The starting design was a 64-residue minibinder whose two helices lay against a helix of a bacterial TNase-like domain-containing protein.

Target sequence: MAFIFRFILSVTTNKSAYYRKRRKPSNIRVASTKKALSGNLIKGKINRLPRAGVLYVVDGDTVIVSKRWRKITIRLDAIDCPEDGQYWGDAAKYGLIKLIGGQRVHIEEHGIDVYGRTLATIYVFDKNKNDWLNVNERMVTLGHAWVMRRFYNHLPKDRQGKLNQLERWAKSKKIGLWHAPNPTPPWQWRNK

Starting binder sequence: MTEAQKIHNETRDKTPSELLKIMKELEKEYLETGDEKVWQELLKVIDIFEENLEKFVKIGEILE

Co-folded model of the target and the binder:
Amino acid sequence: MAFIFRFILSVTTNKSAYYRKRRKPSNIRVASTKKALSGNLIKGKINRLPRAGVLYVVDGDTVIVSKRWRKITIRLDAIDCPEDGQYWGDAAKYGLIKLIGGQRVHIEEHGIDVYGRTLATIYVFDKNKNDWLNVNERMVTLGHAWVMRRFYNHLPKDRQGKLNQLERWAKSKKIGLWHAPNPTPPWQWRNK
Amino acid sequence: MTEAQKIHNETRDKTPSELLKIMKELEKEYLETGDEKVWQELLKVIDIFEENLEKFVKIGEILE
């Protein structure tokens, strides 16, 4: 509680970043320089990944965490959520808050983008299922995020395929943002 | 009906847009006060919003 409160006050005092068109980071995609492990291989290693406390959810695909007392901005890898002010943008943000708000996450780093954000898959422990939840995949399953196929080649084919399957399933069931018949992708909305 | 049931029932009847507005107001209040009760209320409103989203999936699984 006090930890999140102090962080939020610090973020809101950065006025020069507030006036830039990119005060809420738009979808900047950087291809990873390193291949990620397959789903079976990473599953056995999740509990040993670096751990961080969630400080603030900026939007549906951007979160600020505390890792070893340093603030790190994480951009959720391979997915793209509706923007602030776009249809479903607030819903995606609060969906992510529900999944990870006030919790610790484990971080699978894939690279750094041009804005210094850590591109990552993140995991949170689901006590009800006694298993790790892949947050990036859950955001797609819940209809909160699009899959960014142009920027997921560092993932093995099984993880690419799973993301695509989850997106197709969410579309077919009209889950989340897919309630709209022709939702605008965030990358298109940003260019209008 | 208890006061808590009245508040809960009123929230469940709201549109998705109304629920999102309530979430924004609760988040703002939490940022200003640090009140853990406000945080827990935010999580409850998010749950109600997500329940409404998931009703179609659950019905579809039963009917399909």

The binder's Met23, Leu42 and Ile46 gathered around the target's Tyr94, while its Lys24, Glu27 and Asp47 formed salt bridges to the target's Asp90, Lys93 and Lys98, respectively. All structures, and every gain, loss or neutral effect described here, were computed rather than measured.

## Round 1: M23Q and L31Y

In the binder's first helix, Met23 had packed against target Tyr94, and Leu31 had grazed target Ile8. Following M23Q and L31Y, predicted binding was sharply reduced, and the starting design remained the current lead. The variant could not be placed reliably. A polar glutamine may have suited the aromatic ring poorly, but neither substitution was tested alone.

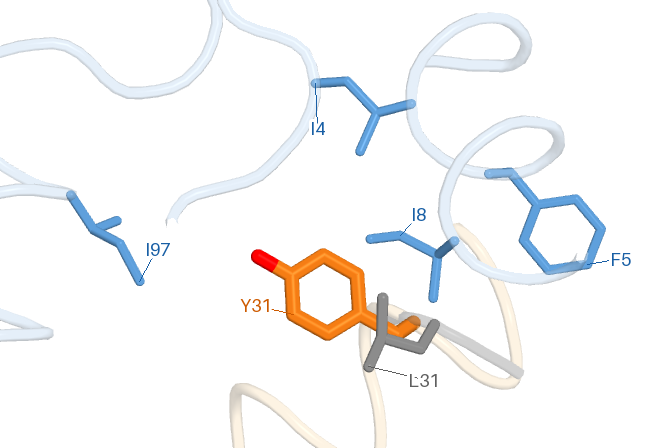
L31Y overlaid on the earlier pose near target Ile4, Phe5, Ile8 and Ile97, with the old side chain gray, the new one orange and target residues blue. Here and below, any dashes link polar atoms that lie close in one sampled model; the discussion ignores those that don't recur across predictions.

## Round 2: L53E

Leu53, in the binder's second helix, had rested against target Trp88. With L53E, predicted affinity improved, and the variant became the current lead. In a shifted pose, the glutamate hydrogen-bonded to the target's His179 and Gly176 backbone, while binder Leu31 gained contact with target Ser16. The carboxylate probably helped by engaging polar groups that leucine could not.

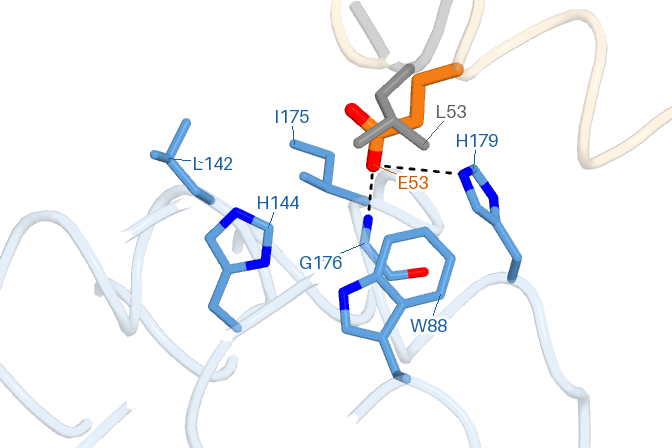
L53E with target Trp88, Leu142, His144, Ile175, Gly176 and His179.

## Round 3: K24I and W39T

Binder Lys24 had paired with target Asp90 and leaned on Tyr94, while binder Trp39 had covered target Ile97 and Gly101. The variant carrying K24I and W39T showed a large loss in computed affinity and was discarded. No dependable pose emerged, plausibly because a salt bridge and a broad aromatic surface were removed together.

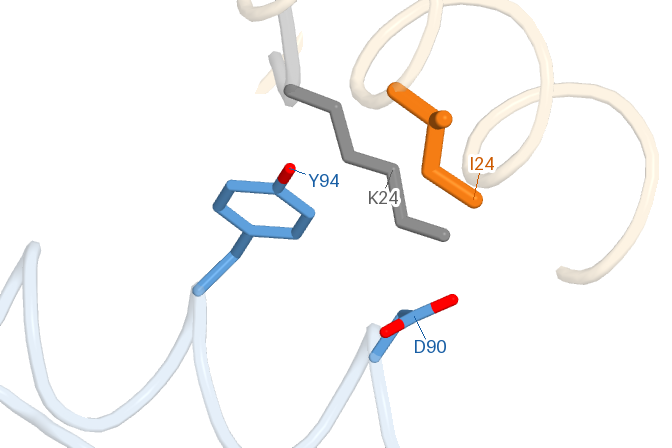
K24I with target Asp90 and Tyr94.

## Round 4: E27R and E64V

Binder Glu27 had paired with target Lys93 and hydrogen-bonded to Tyr94, whereas the binder's terminal Glu64 had no steady partner. The E27R and E64V variant was dropped, as it was predicted to bind far worse. The pose shifted, and arginine reached the target's Tyr56, Ile97 and Val57 backbone, but lay close to Lys93. Replacing attraction with repulsion probably outweighed the new contacts.

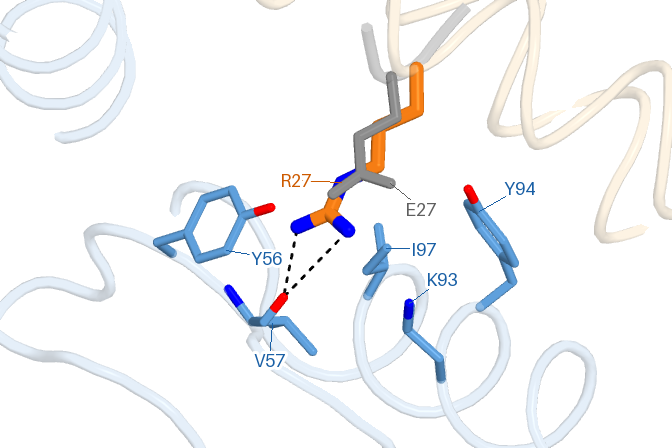
E27R with target Tyr56, Val57, Lys93, Tyr94 and Ile97.

## Round 5: I46V

Ile46, in the binder's second helix, had packed against target Tyr94 and Lys98. With I46V, the binder was expected to bind less tightly, so isoleucine stayed. Valine touched the same residues in an altered pose but, being one carbon smaller, probably filled the space less well.

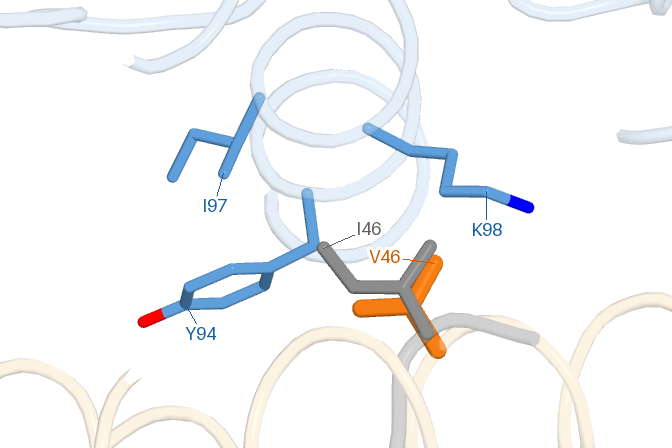
I46V with target Tyr94, Ile97 and Lys98.

## Round 6: T33N and F56G

Binder Thr33 had made no consistent contact, and Phe56 had only brushed target His179. For T33N with F56G, the predicted outcome was a gain of affinity, and both were carried forward. Asn33 grazed target Phe5, Gly56 had no steady partner, and the shifted binder lost its contact with target Ser16 and its hydrogen bond to Gly176. These contacts did not explain the gain.

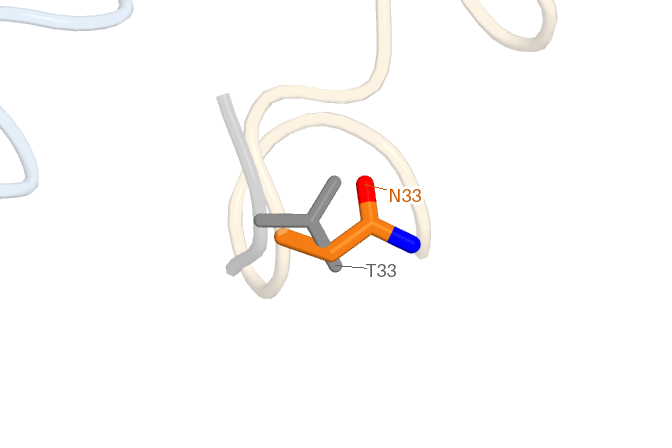
T33N, with no target residue near enough to be drawn.

## Round 7: E27M and D47Y

Binder Glu27 and Asp47 had formed salt bridges to target Lys93 and Lys98. Following E27M and D47Y, modelled binding was greatly reduced, and neither was kept. No reliable pose was found, perhaps because both lysines lost a charged partner at once.

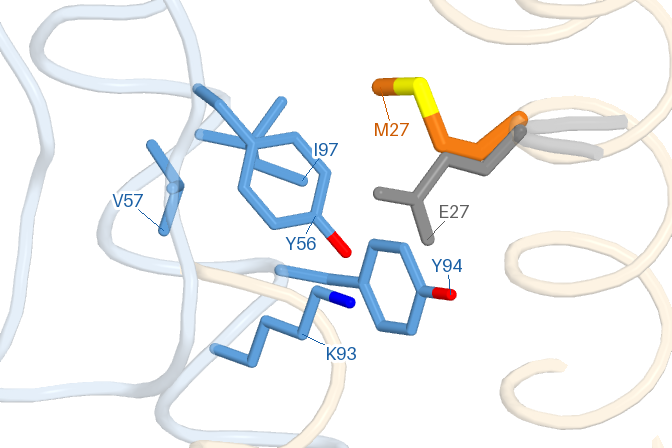
E27M overlaid on the earlier pose, with target Tyr56, Val57, Lys93, Tyr94 and Ile97.

## Round 8: T15V and M23L

In the binder's first helix, Thr15 had lacked a steady contact, while Met23 had lain against target Tyr94. With T15V and M23L, predicted affinity worsened markedly, and the current lead stood. The variant could not be positioned with confidence. Its place at the interface made M23L the likelier cause, although this pair could not establish that.

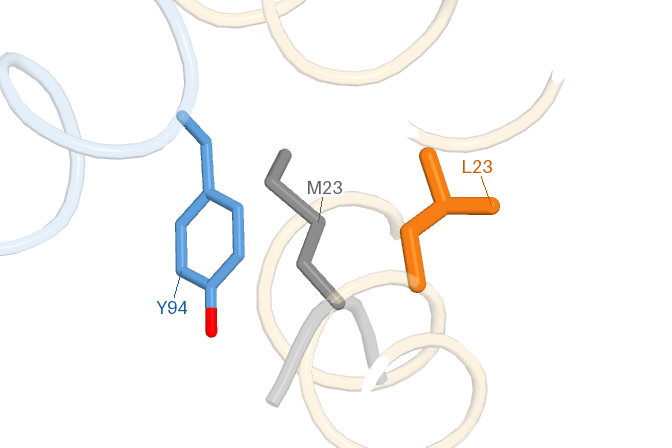
M23L overlaid on the earlier pose, with target Tyr94.

## Round 9: K24R and I62W

Binder Lys24 had paired with target Asp90, and Ile62, near the binder's end, had touched target Trp169. The variant carrying K24R and I62W showed essentially no change in computed affinity and was not adopted. Arginine preserved the salt bridge, suggesting that either positive residue could serve. As the pose shifted, Trp62 met target Tyr87 and Trp88, and binder Glu53 regained its bond to target Gly176, without net benefit.

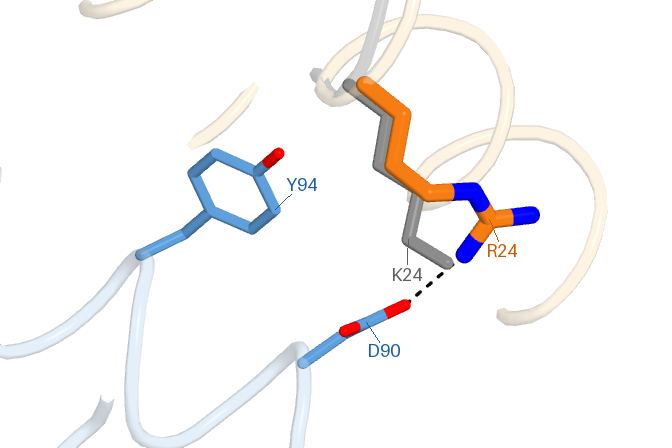
K24R with target Asp90 and Tyr94.

## Round 10: D47Y and L63Y

In the binder's second helix, Asp47 had paired with target Lys98, and Leu63 had contacted target Leu166. The D47Y and L63Y variant brought neither predicted gain nor loss, leaving the current lead in place. In the new pose, Tyr47 lay against target Lys98 and Tyr63 against target Tyr87. Binder Glu50 took over the salt bridge, which may have compensated. This tolerance pointed toward E27M as the main liability in round 7.

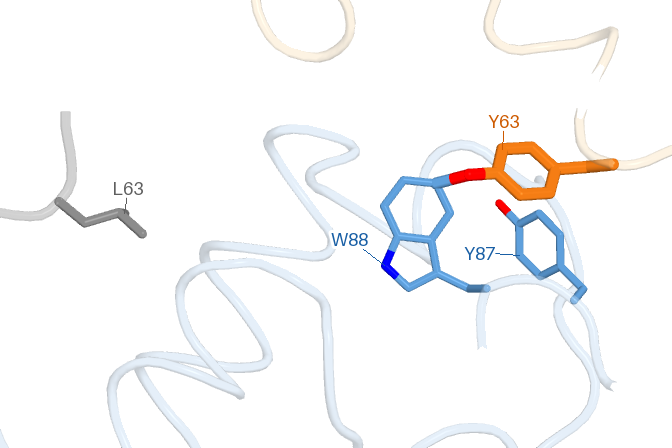
L63Y with target Tyr87 and Trp88, the old binder overlaid on the new pose.

## Round 11: M23L and Y30F

Binder Met23 had contacted target Tyr94, while Tyr30 had skimmed target Ile4, Phe5 and Ile8. With M23L and Y30F, the binder was expected to bind far less tightly, and both were rejected. No trustworthy pose emerged. Since Y30F removed only a peripheral hydroxyl, suspicion again fell on M23L.

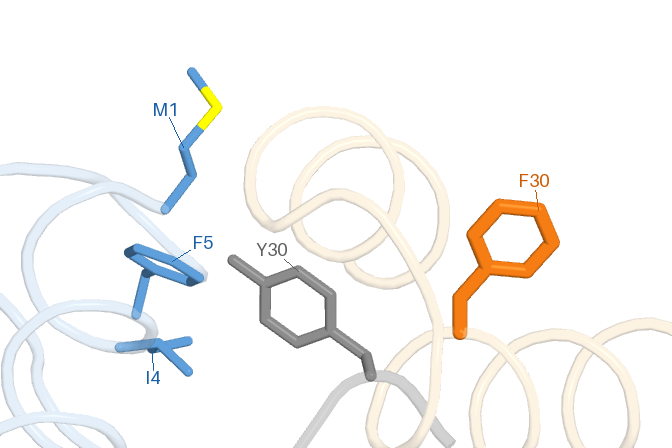
Y30F overlaid on the earlier pose, with target Met1, Ile4 and Phe5.

## Round 12: M23L

Here only binder Met23, beside target Tyr94, was replaced. For M23L, the predicted outcome was a large loss of affinity, so methionine was retained. Leucine still touched Tyr94, but the binder moved, and its Leu20, Lys24 and Leu31 lost packing against target Ala91, Asp90 and Ile8, respectively. Flexible, unbranched methionine probably fitted the ring in a way that branched leucine could not.

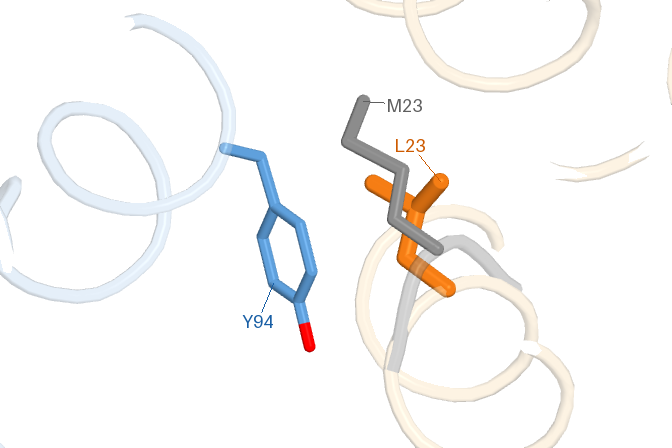
M23L with target Tyr94.

## Round 13: W39F and Q40K

Early in the binder's second helix, Trp39 had covered target Ile97 and Gly101, while neighbouring Gln40 had no regular partner. Following W39F and Q40K, predicted binding was essentially unaltered, and the current lead was kept. Phenylalanine made the same contacts and lysine found no steady one, suggesting that a smaller aromatic ring sufficed.

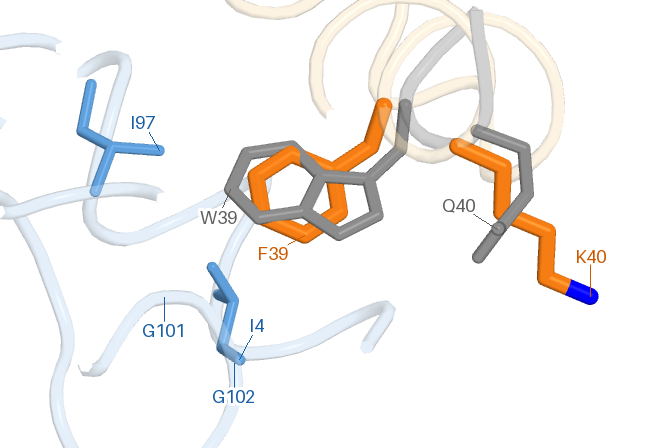
W39F and Q40K with target Ile4, Ile97, Gly101 and Gly102.

## Round 14: L19T and M23L

Binder Leu19 had made no lasting contact, while Met23, a helical turn away, had rested on target Tyr94. With L19T and M23L, computed affinity worsened greatly, and the pair was discarded. No reliable pose was obtained. Given round 12, M23L could have accounted for the loss, leaving the effect of L19T unknown.

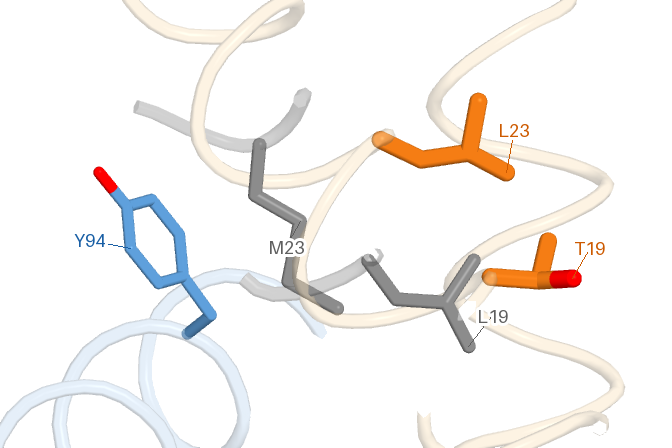
M23L and L19T overlaid on the earlier pose, with target Tyr94.

## Round 15: P16N and G56F

Neither Pro16 nor Gly56 of the binder had steadily touched the target. The variant carrying P16N and G56F, which restored the original phenylalanine, showed a large gain in predicted affinity and became the current lead. Asn16 only brushed target Trp88, and Phe56 had no steady partner. However, the pose shifted so that binder Arg12 hydrogen-bonded to target His179 and binder Val57 met target Ile175, while contact with target Ile8 was lost. Replacing proline and glycine may have steadied the helices, although neither substitution could be credited separately.

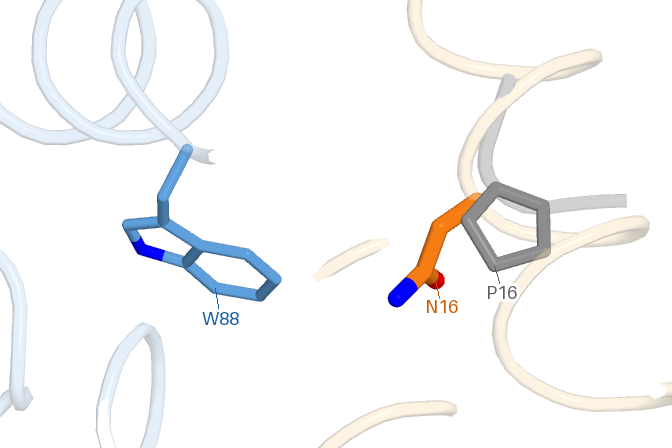
P16N with target Trp88.

## The final design and its interface

The best design came from round 15. It differed from the start by P16N, T33N and L53E and was predicted to bind far better, with a confidently modelled interface.

Final binder sequence: MTEAQKIHNETRDKTNSELLKIMKELEKEYLENGDEKVWQELLKVIDIFEENEEKFVKIGEILE

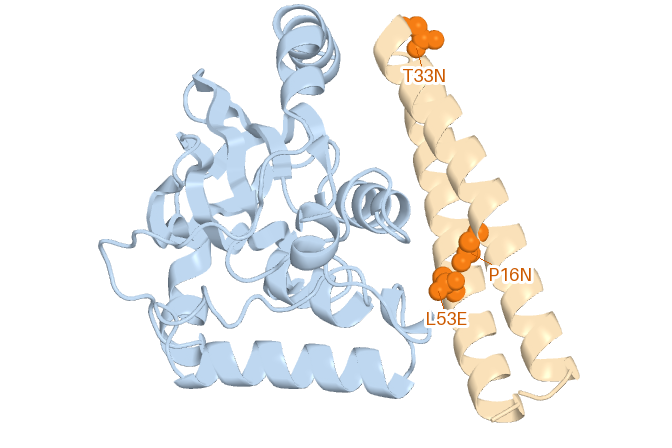
The final complex, with the target pale blue, the binder pale orange and side chains that differ from the start as orange spheres.

The predictions favored a binder that enclosed target Tyr94 in closely fitting nonpolar side chains: methionine at 23, leucine at 42 and isoleucine at 46. Around this core, the binder's Leu20 and Phe49 lay against target Ala91, and an aromatic residue at 39 covered target Ile97 and Gly101. The favored charges complemented the target helix, with lysine or arginine at 24 facing Asp90 and glutamate at 27 facing Lys93. The acid at 47 appeared replaceable when another could reach target Lys98.

At the edge, binder Asn9 and Arg12 met target His179, Val57 met target Ile175, and Glu61 paired with target Lys173. Glutamate was preferred to leucine at 53, although it finally rested against target Trp88 without its earlier hydrogen bonds. The predictions argued most directly against leucine at 23 and valine at 46. Paired substitutions also cautioned against glutamine at 23, losing the negative charge at 27, removing the charge at 24 together with the ring at 39, and keeping proline at 16 alongside glycine at 56.